Editing an antibody Fv against a Clostridium N-acetyltransferase domain-containing protein

Target sequence: MIEYDRRYFDKREEKIIDTLLQVLEPMIPNVTVELFYESIRIVQLYEDDRLVVGFKILHEEKKVELNCIIIPLKVKPKGIGDRIISAFLEVDKEFDYSFYITNIVTHKWYEKLLNSGAEEYGENGLYIDSIKWKPVEQNWLK

Starting antibody Fv: VH: EVQLVESGGGLVQPGGSLRLSCAASGFTSERVKDTWVRQAPGKGLEWVSVINSSGRIFYADSVKGRFTISRHNSKNTLFLQMNSLRAEDTAVYYCARIDLKSQEDVWGQGTTVTVSS VL: DIQMTQSPSSLSASVGDRVTITCRASQSVFDLLNWYQQKPGKAPKLLIFAGSFLQTGAPSRFSGSGSGTDFTLTISSLQPEDFATYYCQQDVGLSSETFGQGTKLEIK

This is the structural model for those sequences.
Amino acid sequence: MIEYDRRYFDKREEKIIDTLLQVLEPMIPNVTVELFYESIRIVQLYEDDRLVVGFKILHEEKKVELNCIIIPLKVKPKGIGDRIISAFLEVDKEFDYSFYITNIVTHKWYEKLLNSGAEEYGENGLYIDSIKWKPVEQNWLK
Amino acid sequence: EVQLVESGGGLVQPGGSLRLSCAASGFTSERVKDTWVRQAPGKGLEWVSVINSSGRIFYADSVKGRFTISRHNSKNTLFLQMNSLRAEDTAVYYCARIDLKSQEDVWGQGTTVTVSS
Amino acid sequence: DIQMTQSPSSLSASVGDRVTITCRASQSVFDLLNWYQQKPGKAPKLLIFAGSFLQTGAPSRFSGSGSGTDFTLTISSLQPEDFATYYCQQDVGLSSETFGQGTKLEIK
């Protein structure tokens, strides 16, 4: 179990972080968790000095925005992006939060997500509805 | 009121050393990020080094191995030990602190380092 | 290190003008971009953090937008006290916090 300083997070935030860490730990066992600005709830997950996941928790809007996902190729199992999305959607259902992905720069991944039920959100972002979401490769890590 | 005051700048020959200090007053937060930023004459801002809120330390590539940032346990004093100084290290050096709870951003007035033969 | 490129390098404008300054990162910095204002002989001052959040005490005529690699600082109606040099700074990782080269805003 990856340890982090829980003093700065409420129980909702801990559940979001813990759910994500369960997905990442088998591949990146030394992930560290940082909360940058307390007022805007930007959570950053690092492997050593490199950001691998970044997300915002917007409590007033009941939203989680995934802003960064960069997993090293050599440790990247097929479909890790879908597993991370599913982890966020699971927590979203528990707290009635909506889930968004922003800063999508890879055209192929953007199209894949649209084809899996995502909806356009802003210029480079997608909204993912847990009811409509149909990931294509559900059994990639058997 | 929150204040940062730098000291320790001066004239030094290439290959020499200086130790900069930054005195902080008025801070009560446990979560702060402390940074050294320099500005060469007529040039833009250049990030030098940081101690983040978790205590992790990072350096710009241009100073890595030559400069050492440290902070007193009370967080009232930030230091920059500068060794093996070069002409291109000539700059005004600022210390800056951001309180990660309030986002208050405080800079010192700067201290001048001149590296010249 | 992530390279930050500002455009333009300098700009002349009149009081009341709408001014835009852009910043481009060599790789995605997500939303983690700050804007600073620096007046001659003074230390920098944070105006915008995390892409679009206005710092407490900064005038509401300043706004930030963008994400990923392309960011914009906008001054909606330029005031005499806004003539300064503006810097963007990425704040993505623990290993670097690189500044752009700056944009000098001058009175026409």
């Amino acid at each position: 179990m990856i340890e982090y300083d829980r003093r700065y997070f409420d129980k909702r935030e801990e559940k979001i972080i813990d759910t994500l860490l369960q997905v990442l730990e088998p591949m990146i066992p030394n992930v560290t968790v940082e909360l940058f600005y307390e007022s805007i709830r930007i959570v950053q997950l690092y492997e050593d000095d490199r950001l691998v996941v970044g997300f915002k928790i917007l409590h007033e809007e009941k939203k989680v925005e995934l802003n960064c996902i960069i997993i090293p190729l050599k440790v990247k199992p097929k479909g890790i992006g879908d597993r991370i999305i599913s982890a966020f959607l699971e927590v979203d259902k528990e707290f009635d939060y909506s889930f968004y992905i922003t800063n999508i720069v890879t055209h192929k991944w953007y199209e894949k997500l649209l084809n899996s039920g995502a909806e356009e959100y802003g210029e480079n972002g997608l909204y993912i509805d847990s009811i409509k979401w149909k990931p294509v490769e559900q059994n990639w890590l058997k | 009121e929150v204040q940062l005051v730098e000291s320790g700048g001066g004239l030094v020959q290439p290959g020499g050393s200086l130790r900069l200090s930054c005195a902080a007053s008025g801070f009560t937060s446990e979560r702060v990020k402390d940074t050294w930023v320099r500005q060469a004459p007529g040039k833009g801002l250049e990030w030098v080094s940081v101690i983040n809120s978790s205590g992790r330390i990072f350096y710009a590539d241009s100073v890595k191995g030559r400069f050492t940032i440290s902070r007193h346990n009370s967080k009232n004093t930030l230091f920059l030990q500068m060794n093996s100084l070069r002409a291109e290290d000539t700059a005004v050096y600022y210390c800056a602190r951001i309180d990660l709870k309030s986002q208050e951003d405080v800079w010192g007035q700067g201290t001048t380092v001149t590296v010249s033969s | 290190d992530i390279q930050m490129t500002q455009s333009p390098s300098s700009l002349s404008a009149s009081v009341g003008d709408r001014v835009t300054i852009t910043c481009r990162a060599s790789q995605s910095v997500f939303d983690l971009l700050n804007w600073y204002q620096q007046k001659p002989g003074k230390a920098p001052k944070l105006l915008i953090f995390a892409g679009s959040f206005l710092q407490t005490g900064a005038p509401s005529r300043f706004s930030g937008s963008g994400s990923g690699t392309d960011f914009t600082l906008t001054i909606s109606s330029l005031q005499p006290e806004d003539f300064a040099t503006y810097y963007c700074q990425q704040d993505v990782g623990l290993s670097s916090e690189t500044f752009g080269q700056g944009t000098k805003l001058e009175i026409k």

The site on this Clostridium N-acetyltransferase domain-containing protein spanned several strands, nearby loops and a little of a helix. Binder residues carry the prefix H: for the heavy chain or L: for the light chain, numbered sequentially along each, and residues without a prefix belong to the target.

At the start, CDR-H3 and the light chain around CDR-L2 met the target loop running from Tyr37 to Arg41. CDR-L1 lay against strand residues including Leu51, Cys68 and Ile70, CDR-H2 faced the acidic Glu34 and Asp49, and CDR-H1 reached Tyr8 in the helix.

All structures and binding outcomes described here were computed predictions, not measurements. Each candidate was built from the current lead, initially the starting design, and compared with it.

The first candidate changed H:Gln103 to Tyr in CDR-H3 and was predicted to bind more weakly. Glutamine had rested against Tyr37 and hydrogen bonded to Ser39. Tyrosine kept both contacts and added hydrogen bonds to the backbone from Tyr37 through Ile40. However, L:Phe49 lost Tyr37, and H:Arg31 lost its bond to the Phe36 backbone. The larger ring may have gained its contacts at its neighbours' expense, and the edit was dropped.

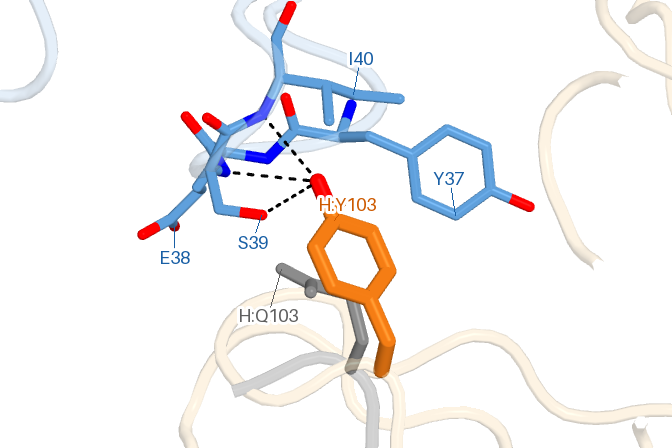
H:Gln103 to Tyr beside Tyr37, Glu38, Ser39 and Ile40, with the old side chain gray, the new one orange and target residues blue. Each close-up shows one of several predicted models, with close polar atoms joined by dashes; a bond that most other predictions lack is treated as absent in the text.

Changing H:Lys33 to Glu in CDR-H1 left predicted binding about the same. Both side chains only grazed Phe36. Elsewhere, L:Leu94 and L:Ser95 gained hydrogen bonds to Asp49, while H:Arg31 and L:Asp91 lost contact with Phe36. Tolerance of a charge reversal suggested that this position contributed little, and the lysine stayed.

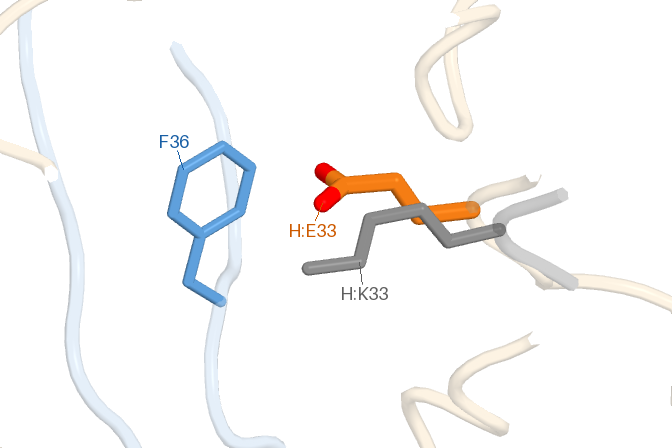
H:Lys33 to Glu near Phe36.

A candidate combining H:Phe58 to Leu in CDR-H2 with H:Leu100 to Val in CDR-H3 was predicted to bind more weakly. Phenylalanine had lain against Asp49, whereas leucine found no lasting contact. Valine kept the backbone hydrogen bond to Glu38 but gave up Tyr37, which the light chain contacted more instead. Both smaller side chains thus surrendered a contact, so either could have been responsible. Neither was kept.

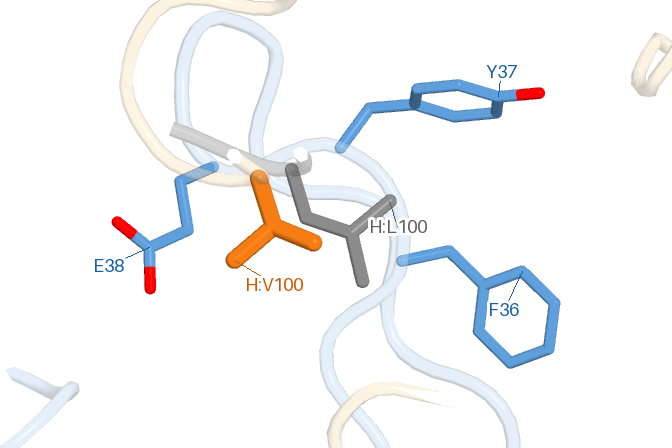
H:Leu100 to Val near Phe36, Tyr37 and Glu38.

With H:Lys33 to Arg and the framework edit L:Phe49 to Ser together, predicted binding was essentially unchanged. Arginine settled against Phe36, which lysine had only brushed. Serine still touched Tyr37 but lost the phenylalanine's contact with Ile40. A gain may have offset a loss, or neither may have mattered much. The starting design remained the current lead.

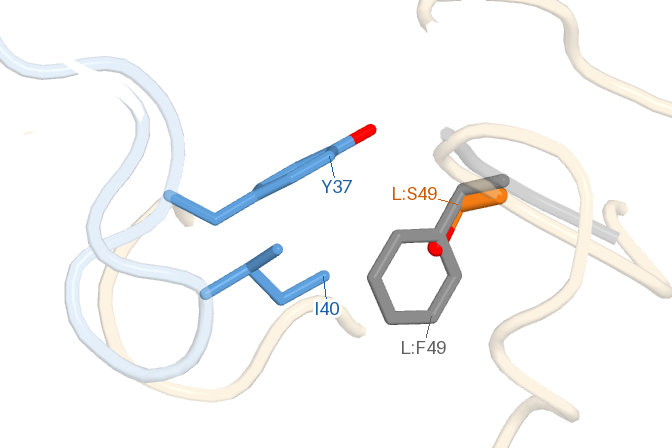
L:Phe49 to Ser near Tyr37 and Ile40.

The edit L:Leu32 to Tyr in CDR-L1 gave a candidate predicted to bind more tightly. Leucine had scarcely reached Ile42 and Gln44, while tyrosine sat against Ile42 and Leu51. Its longer, broader side chain probably covered nonpolar strand surface that leucine had left open. This candidate became the current lead.

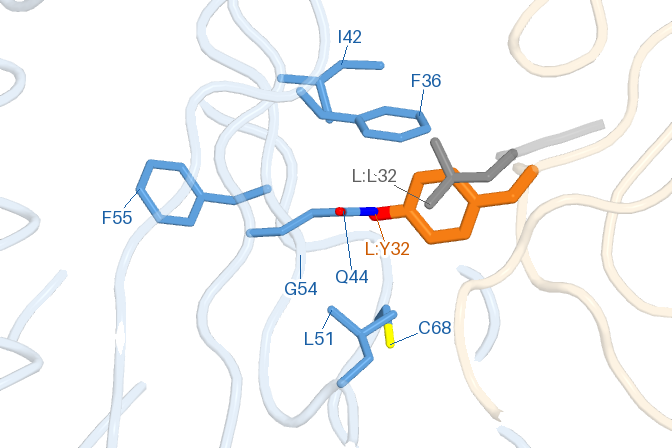
L:Leu32 to Tyr among Phe36, Ile42, Gln44, Leu51 and Cys68.

Next came L:Leu94 to Met in CDR-L3, with no appreciable change in predicted binding. In the current lead, leucine only skimmed Asp49, Leu51 and Ile70, and methionine did likewise, while H:Arg56 lost contact with Tyr46. A more flexible nonpolar side chain apparently found nothing more to hold, and leucine was retained.

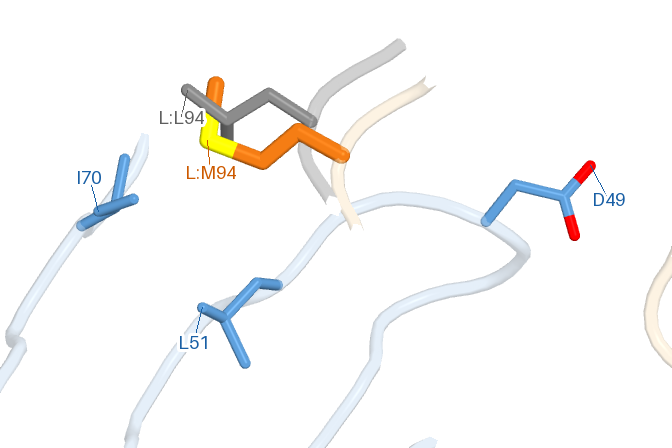
L:Leu94 to Met near Asp49, Leu51 and Ile70.

Predicted binding also held steady after L:Asp31 to Glu in CDR-L1. Both acids formed a salt bridge with Lys56 and sat near the like charge of Glu65. Glutamate exchanged hydrogen bonds to Asn67 and Asn103 for simple contact with Asn67. The preserved charge pairing may have mattered more than those bonds. The edit was not adopted.

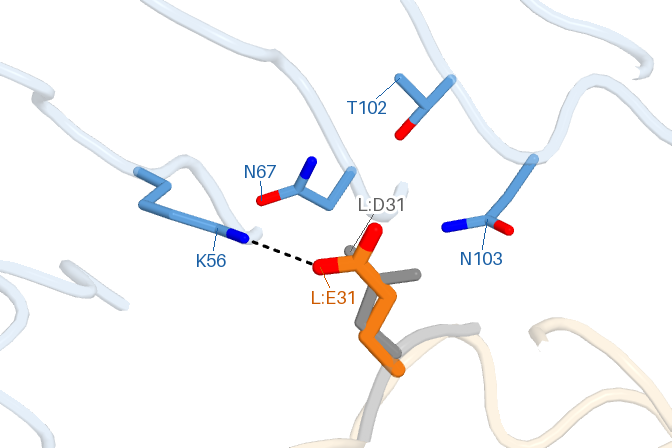
L:Asp31 to Glu near Lys56, Asn67, Thr102 and Asn103.

The candidate carrying H:Glu30 to Asp in CDR-H1 was predicted to bind about as well as the current lead. Glutamate had made only a glancing contact with Tyr8, and the shorter aspartate had no consistent partner. There was probably little to lose in this pose, and glutamate stayed.

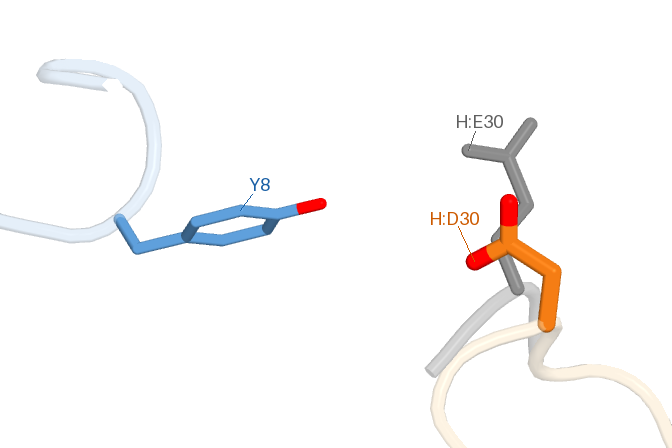
H:Glu30 to Asp near Tyr8.

Changing H:Gln103 to Arg made no real difference to predicted binding. Arginine no longer leaned on Tyr37, but it kept the glutamine's contact and hydrogen bond with Ser39. A flexible polar side chain seemed able to serve this loop even with an added positive charge. The current lead stood.

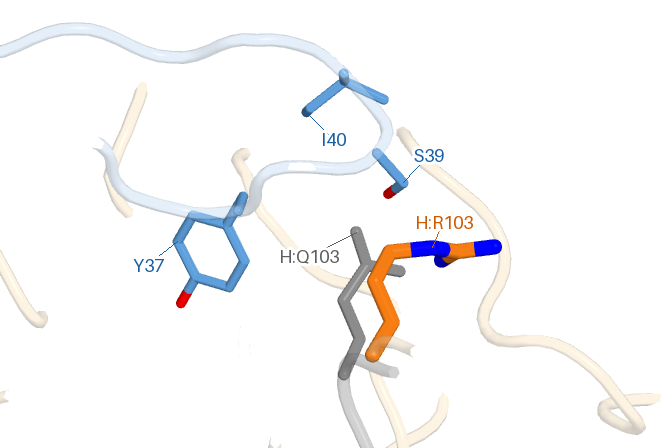
H:Gln103 to Arg beside Tyr37, Ser39 and Ile40.

For L:Tyr32 to Arg, predicted binding was again comparable. Arginine traded the tyrosine's contacts with Ile42 and Leu51 for contact and a hydrogen bond with Gln44. Meanwhile L:Leu94 engaged Tyr46 and Asp49, and H:Arg56 lost Thr32, Glu34 and Tyr46. Reach across the strands, which both side chains had, may have mattered more than an aromatic ring. Tyrosine was kept.

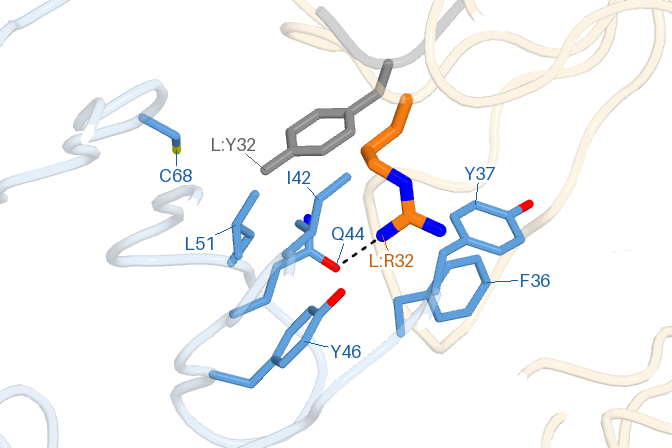
L:Tyr32 to Arg among Phe36, Tyr37, Ile42, Gln44, Tyr46, Leu51 and Cys68.

The candidate with H:Leu100 to Tyr was predicted to bind more tightly. Leucine had lain against Tyr37, while tyrosine reached both Phe36 and Tyr37 and preserved the backbone hydrogen bond to Glu38. A broad ring plausibly suited these adjacent aromatic residues. In addition, H:Glu30 gained a salt bridge with Arg7, and H:Gln103 bonded to the Ser39 backbone. The edit joined L:Tyr32 in the current lead.

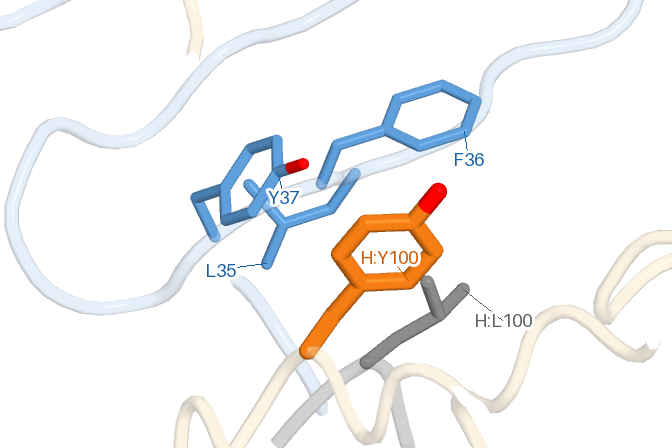
H:Leu100 to Tyr beside Leu35, Phe36 and Tyr37.

Weaker binding was predicted for H:Tyr100 to His. Histidine kept the contacts with Phe36, Tyr37 and the Glu38 backbone, and even added a hydrogen bond to the Phe36 backbone. Elsewhere, H:Gln103 lost its bond to the Ser39 backbone and H:Arg56 lost packing against Asp49. The local contacts did not explain the result, though a smaller, more polar ring may have covered the aromatic surface less well. Tyrosine stayed.

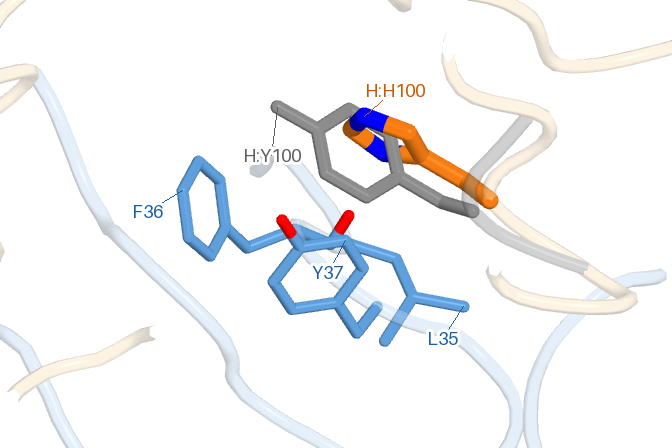
H:Tyr100 to His beside Leu35, Phe36 and Tyr37.

Pairing L:Phe30 to Val in CDR-L1 with L:Phe49 to Tyr produced a candidate predicted to bind far more weakly. L:Phe30 had spanned Cys68, Ile70 and Asn103, whereas valine reached only Asn67 and Cys68. L:Tyr49 kept the existing contacts with Tyr37 and Ile40. Losing the ring at L:30 looked the likelier cause, but the added hydroxyl at L:49 could not be ruled out. Both edits were discarded.

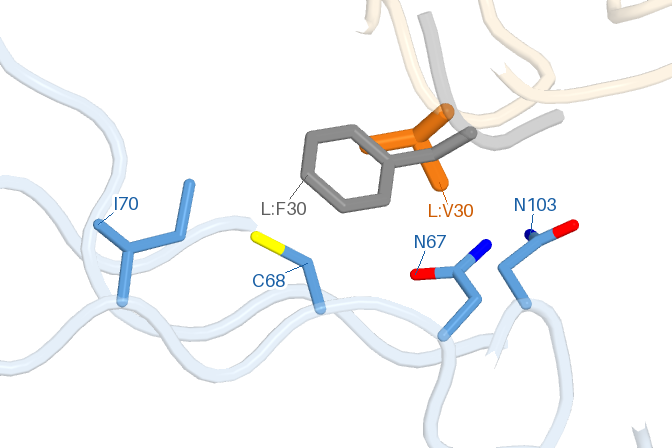
L:Phe30 to Val near Asn67, Cys68, Ile70 and Asn103.

After H:Ile98 to Glu in CDR-H3, the design was predicted to bind more weakly. Isoleucine had lightly touched Tyr37, and glutamate hydrogen bonded to it. Other contacts shifted both ways, with H:Gln103 losing its bond to the Ser39 backbone. Moving a charged group out of water is costly, and the new hydrogen bond may not have repaid that cost. Isoleucine remained.

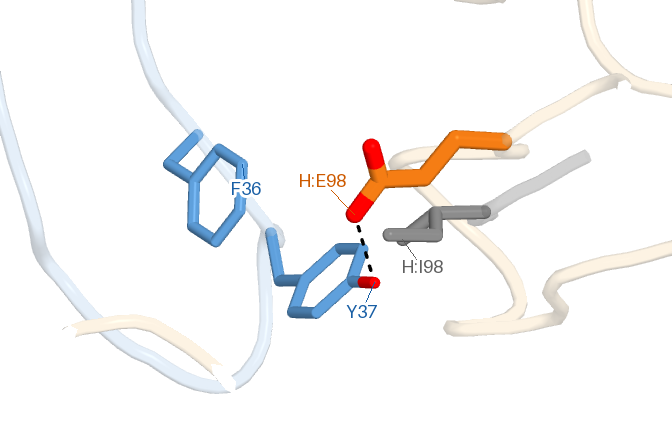
H:Ile98 to Glu near Phe36 and Tyr37.

Together, H:Lys101 to Glu in CDR-H3 and L:Tyr32 to Phe were predicted to weaken binding. Lysine had been at the fringe of Glu38, and glutamate lay loosely near Glu38 and Tyr8. Phenylalanine contacted Gln44 in place of the tyrosine's Leu51. Repulsion from Glu38 or loss of the tyrosine hydroxyl could each have contributed, and the pair could not distinguish them. Neither was carried forward.

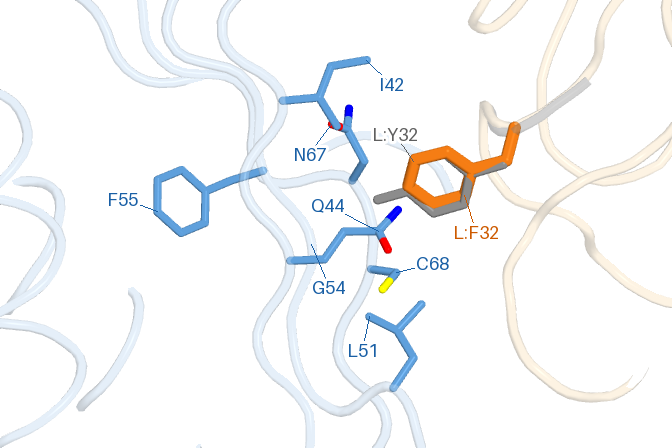
L:Tyr32 to Phe among Ile42, Gln44, Leu51, Asn67 and Cys68.

A candidate with H:Gln103 to Asp and L:Phe49 to Leu was predicted to bind more tightly. Aspartate kept the hydrogen bonds to Ser39 and its backbone, added one to the Glu38 backbone, and nestled against Tyr37 and Glu38. A short carboxylate is well suited to accepting bonds from a loop's backbone amides. Leucine preserved the contacts with Tyr37 and Ile40. H:Ile98 and L:Asp91 also engaged Tyr37, although H:Arg56 lost its salt bridge with Glu34. The smaller side chains may have let the loop seat more closely, but neither edit was tested alone. Both were kept.

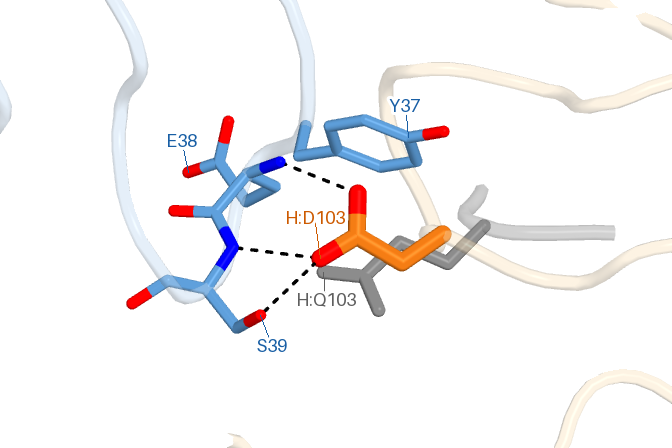
H:Gln103 to Asp beside Tyr37, Glu38 and Ser39.

That candidate was the best overall. It carried H:Tyr100, H:Asp103, L:Tyr32 and L:Leu49, had a confidently modelled interface, and was predicted to bind far more tightly than the starting design.

Final antibody Fv: VH: EVQLVESGGGLVQPGGSLRLSCAASGFTSERVKDTWVRQAPGKGLEWVSVINSSGRIFYADSVKGRFTISRHNSKNTLFLQMNSLRAEDTAVYYCARIDYKSDEDVWGQGTTVTVSS VL: DIQMTQSPSSLSASVGDRVTITCRASQSVFDYLNWYQQKPGKAPKLLILAGSFLQTGAPSRFSGSGSGTDFTLTISSLQPEDFATYYCQQDVGLSSETFGQGTKLEIK

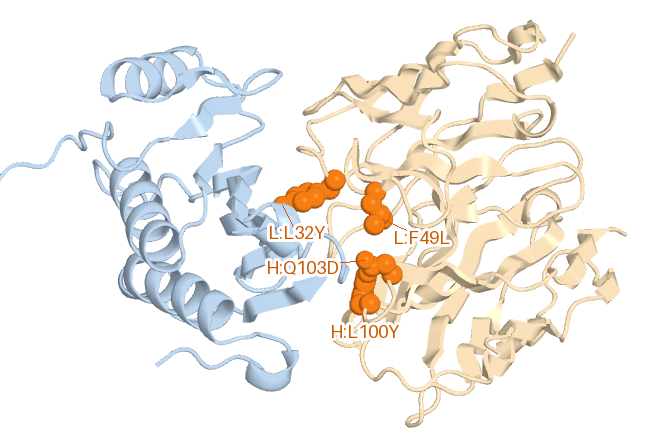
The whole final complex, with the target pale blue, the binder pale orange and side chains that differ from the start as orange spheres.

The predictions favored a binder that enclosed Phe36 and the loop from Tyr37 to Ile40. This meant a large aromatic at H:100, with tyrosine ahead of leucine and histidine, and isoleucine over glutamate at H:98. A polar side chain at H:103 bonded to Ser39, and aspartate there did best in combination with leucine at L:49. On the strands, the predictions favored a long side chain at L:32, with tyrosine and arginine comparable, and probably the phenylalanine at L:30 over Cys68 and Ile70. The final model also paired L:Asp31 with Lys56, H:Arg56 with Asp49 and H:Glu30 with Arg7, although none of these salt bridges was shown to be necessary.

The edits tried at H:30, H:33, L:31 and L:94 made little predicted difference. The predictions argued against tyrosine at H:103 and, less certainly because the edits came in pairs, against shrinking L:Phe30 or H:Phe58 or placing an acid at H:101. Extra hydrogen bonds appeared in several candidates predicted to bind more weakly, so the predictions favored close coverage of the aromatic and nonpolar surface, with polar contacts that left the neighbouring fit intact.